The target was the conjugal transfer protein of the Bacillus cereus group.

Target sequence: MSLEQAQEFINSYLAAGIATFNNRDIKYVKTFIEPNSAELKNISDYLVTLEKKGIKEDLIGADVLNVSKVSENVYNINVFSKYNISFNNGETKRFQSYNVVYQVVQKNNSILLRKNVKEDLVEKRDL

Starting nanobody, numbered sequentially rather than by an antibody scheme: QVQLQESGGGLVQPGGSLRLSCAASGTDLDIYSNGWYRQAPGKERELVASILRFGRPNYAESVEGRFTISRDNVKNTLYLQMNSLKPEDTAMYYCRDTWEDSWGQGTQVTVSS

Predicted complex (target, then binder):
Amino acid sequence: MSLEQAQEFINSYLAAGIATFNNRDIKYVKTFIEPNSAELKNISDYLVTLEKKGIKEDLIGADVLNVSKVSENVYNINVFSKYNISFNNGETKRFQSYNVVYQVVQKNNSILLRKNVKEDLVEKRDL
Amino acid sequence: QVQLQESGGGLVQPGGSLRLSCAASGTDLDIYSNGWYRQAPGKERELVASILRFGRPNYAESVEGRFTISRDNVKNTLYLQMNSLKPEDTAMYYCRDTWEDSWGQGTQVTVSS
């Protein structure tokens, strides 16, 4: 898996994730994730939290920092990503950035998310 | 203002158990990832266990199978159940919340006979 392939997948996956989070609807991200994955249930549960807290997210940008092979067809993608986050129905806004490691499976030209491996906060600023 | 207060540390014999608590105020622990870190004398602070915001718990290799992280969203409290404790687990234990980028003051765990 090249950096370019990983970057293209991450751009599409995170955009679908934003649509999922902001619309509270798993359908936008479901096709990016391995079928029958525990991550689908975990994301669905998180949508309840987002609705309760009135959270919406805007992706500012995401850069793939590196790709490492875990095993045959399995890769870890290390991503630096930046978000503007609103809560209390838009009354409060923050900037946050993260390093996140995504584990993916690649077969032929198809890439699917398996799981998030690690999430590290890099920066938080009130806006 | 954000406050994270750890408790539950102490002196315990090898093979014993402790349960750490981290009570949070001024932040909600269920929004983003949070976790437990530890620092032994002369060593760098290391991740012990974390709950990802919509993922399963993640553990350091040295504690896998012995420690269990959990969160009570009603009490806004993060827990670390530590079983089969070893002298190597002796350290100051800290909780961290990534929504507010906050750390607790720490609670000492000492495992010795």

All structures and binding effects described here came from computer prediction, not from experiment.

The mutant Y32L/G55H/W99Q was predicted to impair binding severely relative to the starting design. Binder Y32, in CDR1, had hydrogen-bonded to target E57 and packed against target Y98. Binder W99, in CDR3, had rested on target I85, F87 and Q96, with a backbone hydrogen bond to R94, while G55 in CDR2 only grazed target E39 and N42. The mutant could not be placed reliably on the target. Glutamine may have been a poor substitute for the broad tryptophan ring, although any of the mutations could have been responsible.

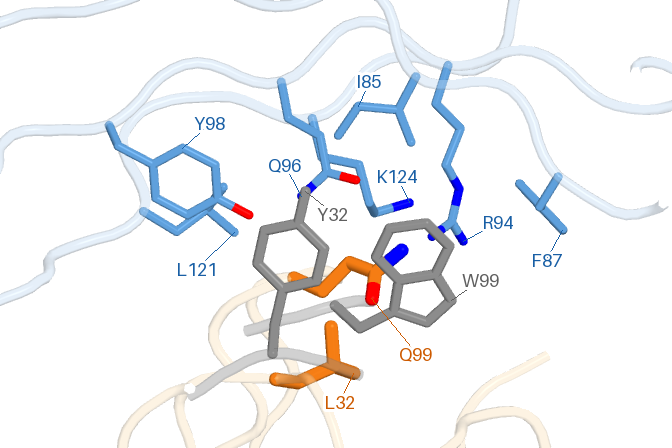
W99Q and Y32L are laid onto the earlier pose near target F87, Q96 and Y98, with old side chains gray, new ones orange and target residues blue. Each close-up shows one of several predicted models, with close polar atoms joined by dashes; the text counts only contacts that most of the models share.

Y32V/L52I/T98G also came out far behind in the prediction, with no dependable binding geometry. Besides removing the tyrosine, it altered L52 in CDR2, which had packed against target N116 and E119, and T98 in CDR3, which lightly touched target Q96, Y98 and L121. Isoleucine branches closer to the backbone than leucine and may have fitted differently against that strand.

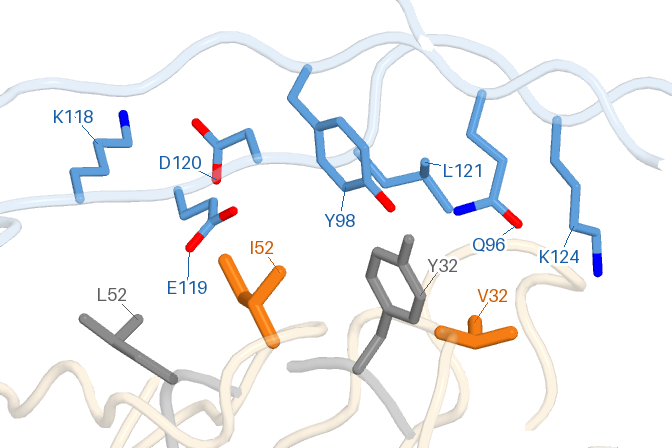
L52I and Y32V are shown with target Y98, K118 and E119.

The combination I31L/L52M was computed to be strongly unfavorable. Binder I31, in CDR1, had packed against K53 of a target helix and made a backbone hydrogen bond to target Y46. Both mutations preserved hydrophobic character, yet no convincing complex emerged, and the earlier contacts did not explain why.

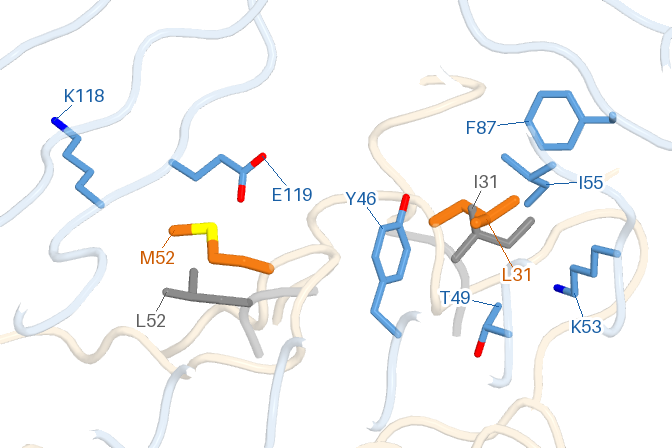
I31L and L52M are shown with target Y46, K53 and E119.

D28Q/N58L/D101E was predicted to destabilize the complex greatly, leaving its arrangement uncertain. Binder D28 in CDR1 had formed a salt bridge with target K53, which neutral glutamine could not reproduce. In CDR2, N58 had just reached target V117, and in CDR3, D101 had packed on target L121. The missing charge was one plausible cause.

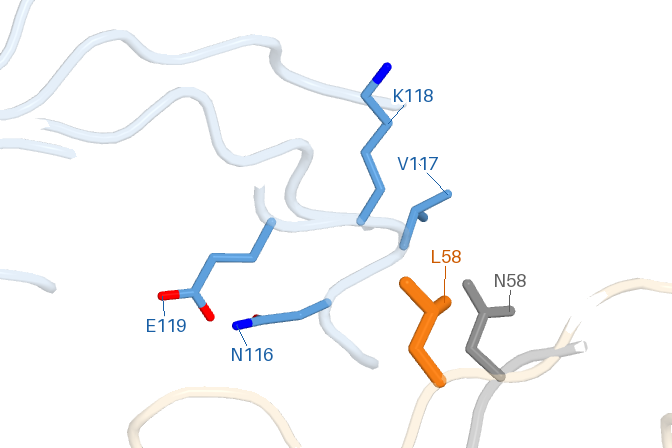
N58L is shown beside target N116, V117 and K118.

With D30S/P57L/E100S, predicted binding diminished sharply and no reliable pose was found. Binder D30 in CDR1 had only brushed target Y46 and T49, and P57 in CDR2 had no lasting contact. Binder E100 in CDR3, however, had formed salt bridges with target R94 and K124, so losing its carboxylate was probably costly.

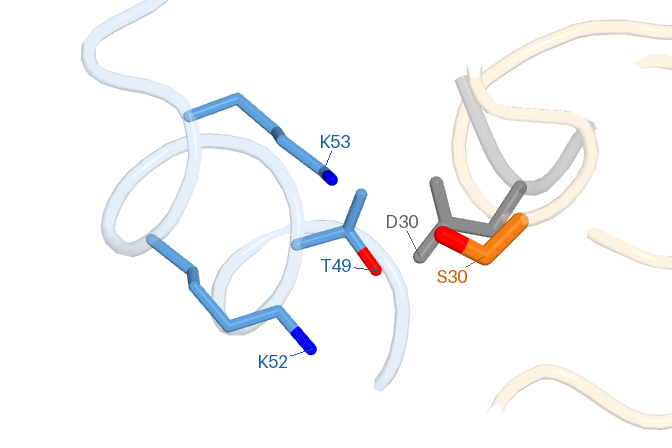
D30S is laid onto the earlier pose beside target T49, K52 and K53.

D28Q/Y32Q/W99D fell far behind in the prediction and could not be positioned with confidence. It removed the charge facing target K53 along with two aromatic rings. A small, charged aspartate at binder position 99 seemed ill suited to the nonpolar target residues I85 and F87, though its effect was not isolated.

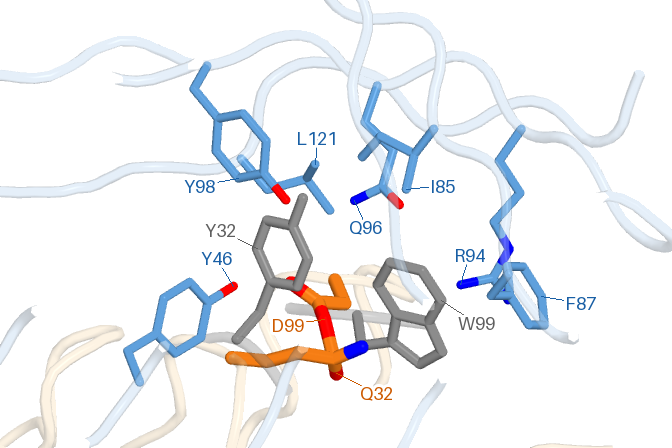
W99D and Y32Q are superimposed on the earlier pose near target I85, F87 and Y98.

D30E/S33P was predicted to impair binding heavily. Both CDR1 residues had made only glancing contacts, D30 with target Y46 and T49, and S33 with target E119. The mutant had no trustworthy pose to inspect, but proline restricts the backbone and lacks an amide hydrogen, so it may have distorted the loop. The starting design remained the running best.

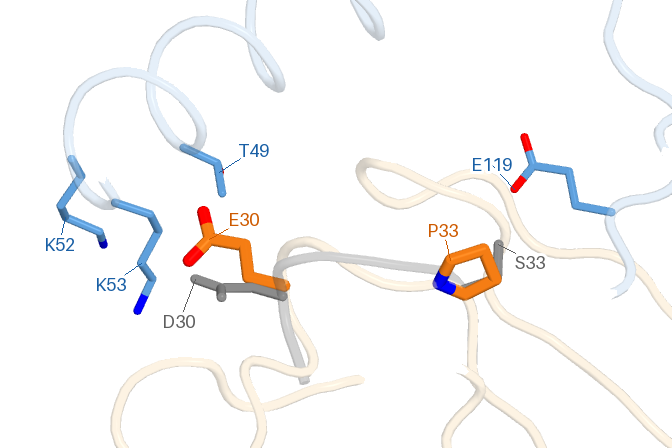
D30E and S33P are laid onto the earlier pose with target T49, K52 and E119.

Y32G/S33T/R56N was predicted to improve binding and became the running best. Binder T33 hydrogen-bonded to target E119, which serine had scarcely reached. In CDR2, R56 had stood near the similarly charged target K115, whereas neutral N56 lightly touched K115 and N42, presumably relieving repulsion. Binder I31 gained packing on target T49, while F54 lost a backbone hydrogen bond to target N42. G32 made no steady contact, so the tyrosine's interactions were dispensable in this combination.

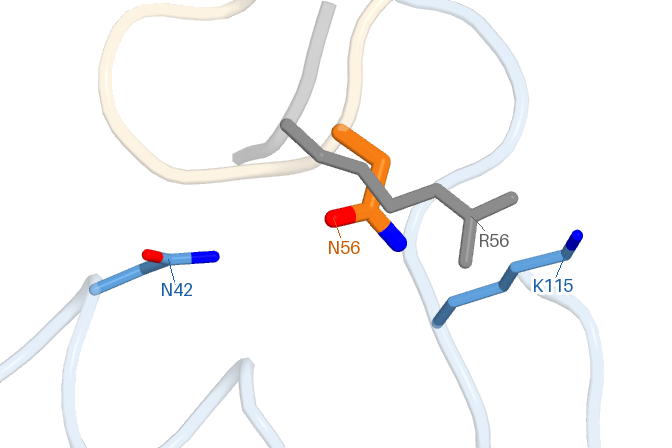
R56N is shown with target N42 and K115.

On this new background, D30T/L52F/F54I came out behind in the prediction. Binder F54, in CDR2, had packed against target F21, N42, I43 and Y46. Isoleucine retained only F21 and I43, adding a backbone hydrogen bond to target N116. Binder T30 packed on target T49 and F52 extended to target K118, but binder I31 lost its bond to target Y46 and R53 its salt bridge with target E119. These losses apparently outweighed the new packing.

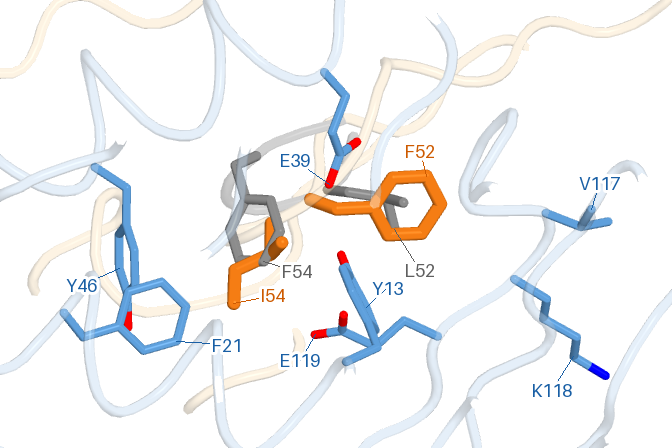
F54I and L52F are shown with target F21, Y46, K118 and E119.

I31M/F54E was computed to be unfavorable. Binder M31 packed on target K53 and I55 but lacked the isoleucine's contacts with Y46 and T49. Binder E54 kept only target Y46 from the phenylalanine's partners and brought a negative charge near target E119, a likely source of repulsion. Binder W99 also slipped from target I55 and I85, although it gained packing on R94.

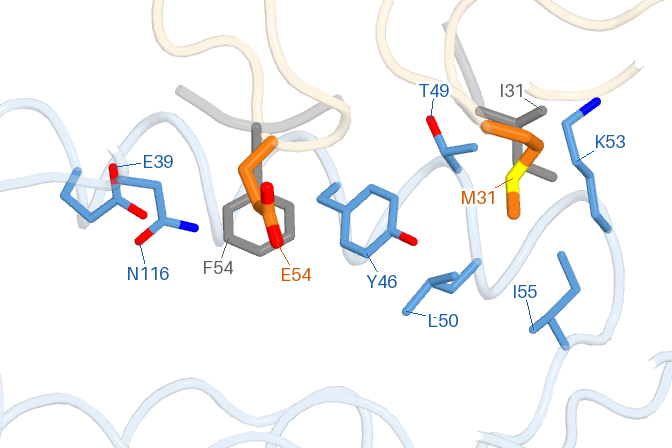
F54E and I31M are shown with target Y46, K53 and I55.

A large loss of binding was predicted for L52K/N58D. The lysine at binder position 52 packed on target N116 and K118 instead of N116 and E119. In the running best, binder N58 hydrogen-bonded to the backbone of target V117, whereas D58 merely skimmed V117 and K118. An asparagine side chain can donate a hydrogen bond and a charged aspartate cannot, which could explain the lost link.

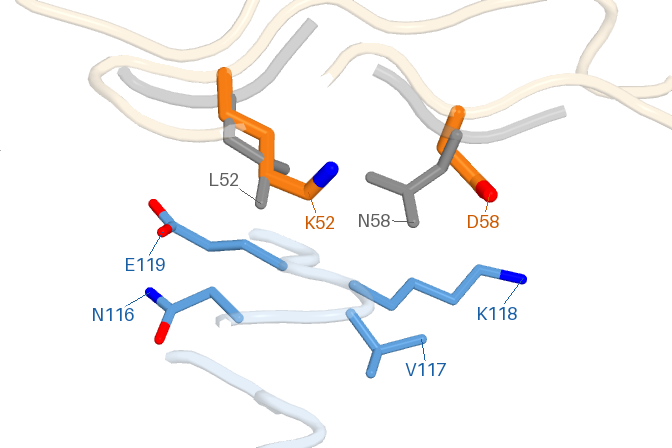
L52K and N58D are shown along target N116, V117, K118 and E119.

D30T/N58D/T98D was predicted to destabilize the complex markedly. Binder T30 gained a hydrogen bond to target T49, but D58 again failed to bond with target V117, and D98 gave up the threonine's packing on target L121. Binder D28 lost its salt bridge with target K53, and I31 lost its hold on target Y46 and K53. New hydrogen bonds from CDR2 to target E39 and N42 evidently did not compensate.

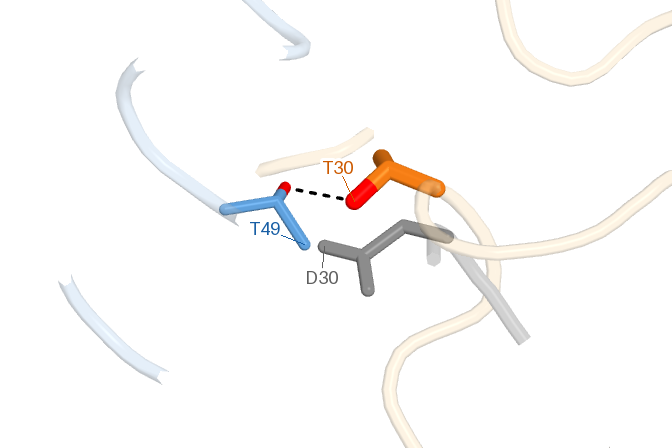
D30T is shown beside target T49.

I31H/G55N came out far behind in the prediction, without a credible pose. Histidine put a polar ring where binder I31 had packed on target T49 and K53. Asparagine added a side chain at binder position 55, close to target E39 and N42, where the loop may have needed glycine's small size or flexibility.

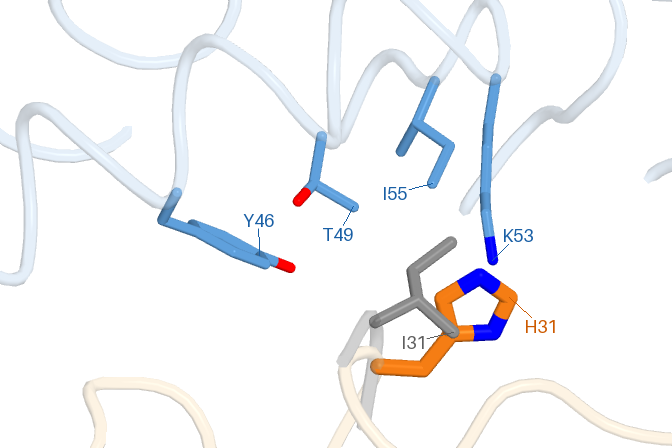
I31H is shown with target Y46, T49, K53 and I55.

D30E/N56S was predicted to boost binding and became the running best, carrying Y32G and S33T with it. Where aspartate had hardly reached the target helix, binder E30 packed against and hydrogen-bonded to target T49 and formed a salt bridge with target K52. Its extra methylene probably supplied the reach. Binder S56 only brushed target E39 and N42, while I31 lost packing on target T49 and W99 gained it on target R94. The result cast suspicion on the proline in the earlier D30E/S33P, although the backgrounds differed.

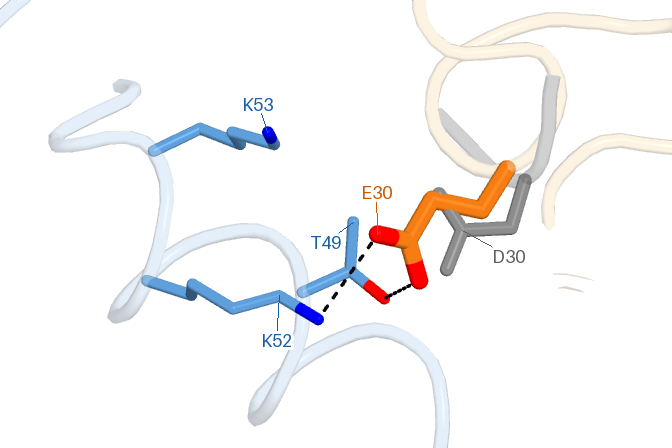
D30E is shown with target T49, K52 and K53.

T33E/L52I was computed to be highly unfavorable, and its placement was unresolved. Binder T33 had hydrogen-bonded to target E119, so glutamate would have replaced a hydroxyl with a repelling negative charge. The change to binder L52, then packed on target N116, may also have contributed.

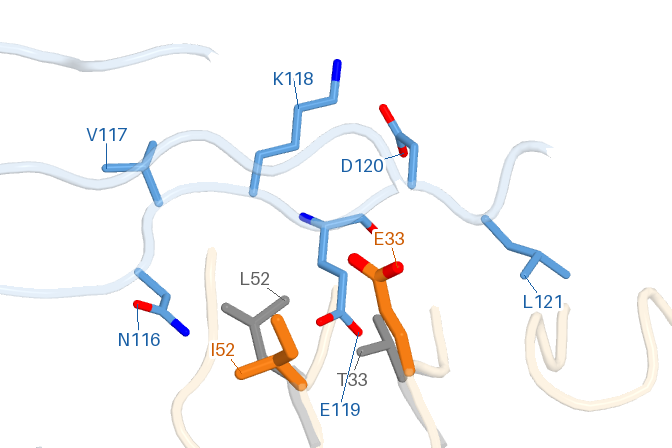
L52I and T33E are laid onto the earlier pose beside target N116, K118 and E119.

For I31V/G55L/T98P, the model predicted a severe drop in binding and gave no reliable complex. Valine shortened the binder side chain lying on target K53 and I55, leucine added bulk near target N42, and proline replaced the threonine packed on target L121. Either poorer packing or strained loops could have accounted for the result.

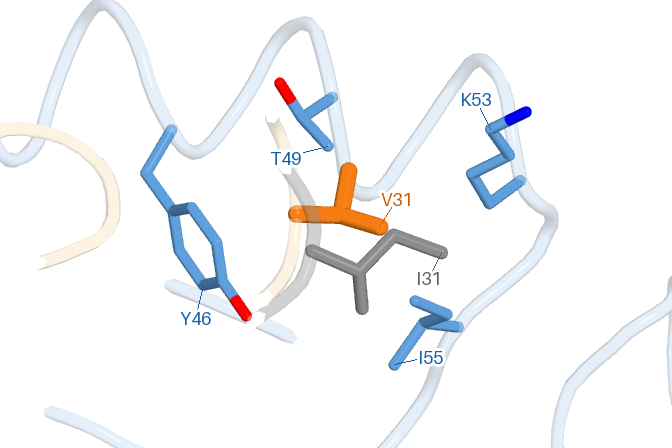
I31V is superimposed on the earlier pose with target Y46, K53 and I55.

I31N/L52S/D101E was predicted to diminish binding greatly. Binder N31 kept the backbone hydrogen bond to target Y46 and the packing on K53 but lost target I55. Binder S52 made no steady contact where leucine had met target N116, and its neighbor R53 stopped packing on target E119. Binder E101 only grazed target L121 and K124. Packing thus thinned in all three CDRs, which a new backbone bond from binder E100 to target K124 apparently could not offset.

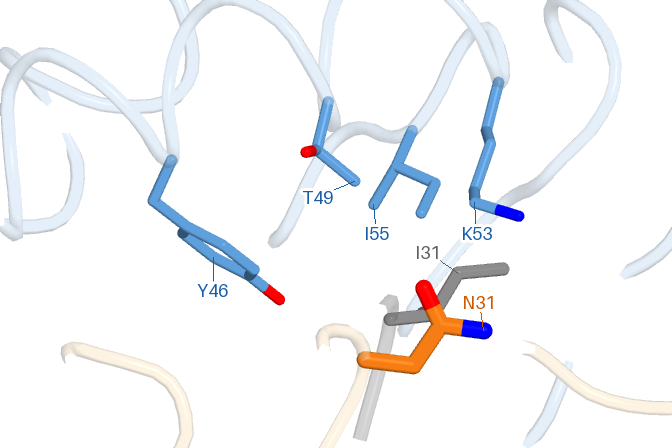
I31N is shown with target Y46, T49, K53 and I55.

E30D/S56R/N58K ended far behind in the prediction and lacked a dependable pose. It restored the short aspartate that had barely reached target T49 and the arginine that had sat near target K115. Lysine also replaced binder N58, which had packed on target V117 and bonded to its backbone. Two added positive charges probably suited this lysine-bearing target strand poorly.

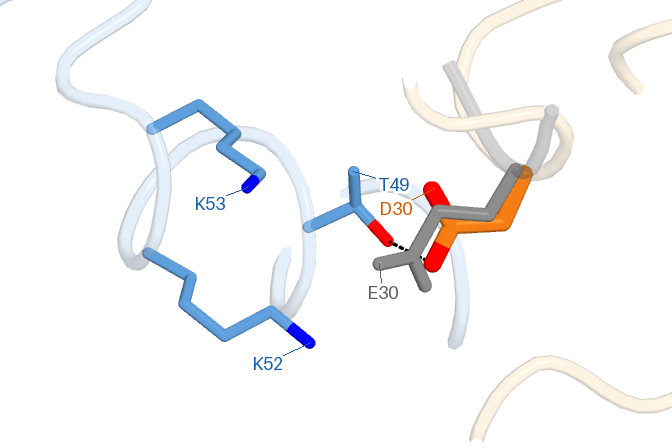
E30D is shown with target T49, K52 and K53.

I31L/F54R/P57I was predicted to improve binding greatly and became the running best. Binder R54 still packed on target F21 and Y46 and, though it gave up N42 and I43, formed a salt bridge with target E57. Arginine's long chain and flat, charged tip probably suited this mixed aromatic and acidic site. Binder L31 kept target K53 and I55 but lost the bond to Y46, and I57 just touched target K115. Binder E30 gained a salt bridge with target K53, L52 gained packing on target E119, and R53 shifted its packing from target Y46 to Y98. No single mutation could be credited, and I31L had earlier appeared in an unfavorable pair.

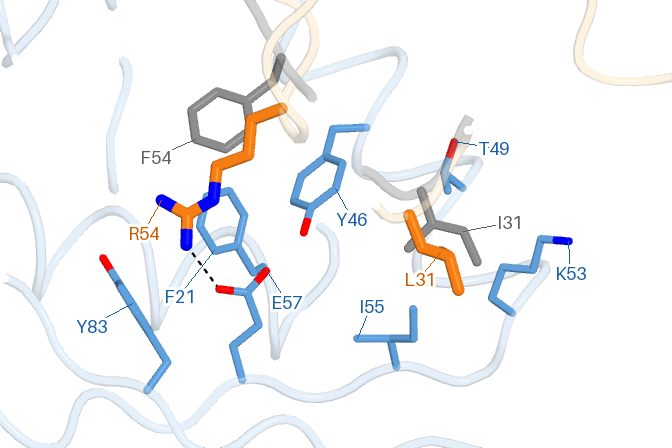
F54R and I31L are shown with target F21, Y46, K53, I55 and E57.

This mutant was the best overall, far ahead of the start in the prediction and with a confidently modelled interface. It carried D30E, I31L, Y32G, S33T, F54R, R56S and P57I.

Final sequence: QVQLQESGGGLVQPGGSLRLSCAASGTDLELGTNGWYRQAPGKERELVASILRRGSINYAESVEGRFTISRDNVKNTLYLQMNSLKPEDTAMYYCRDTWEDSWGQGTQVTVSS

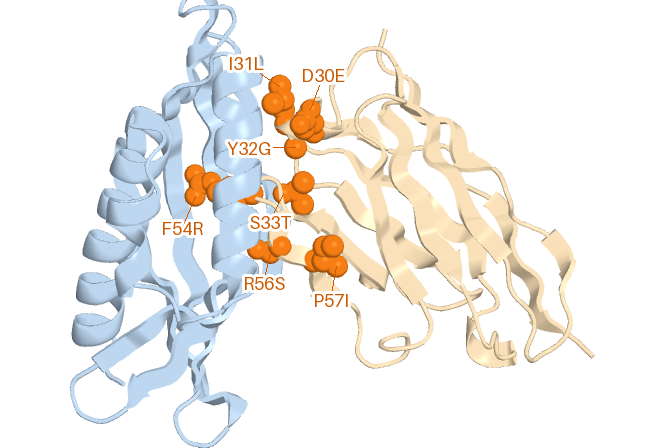
The whole final complex is shown with the target pale blue, the binder pale orange and side chains that differ from the start as orange spheres.

Taken together, the predictions favored complementary charges surrounding well-packed side chains. In CDR1, this meant binder D28 and the longer E30 facing target K52 and K53, an aliphatic residue at position 31 against target K53 and I55, and T33 hydrogen-bonding to target E119. In CDR2, it meant L52 against target N116, K118 and E119, arginines at 53 and 54 facing the acidic and aromatic target residues E57, E119, F21, Y46 and Y98, a small neutral residue at 56, and N58 bonding to the target backbone at N116 and V117. In CDR3, the favored arrangement kept W99 on target F87, R94 and Q96, E100 paired with target R94 and K124, and T98 and D101 against target L121.

The predictions disfavored acidic residues at binder positions 33 and 54 near target E119, basic residues at 56 and 58 near target K115, and proline at 33 or 98. Every mutant that replaced binder L52, G55, N58, T98 or W99 also came out behind. Because mutations were always tested in groups, these preferences were inferences from the combinations rather than isolated effects.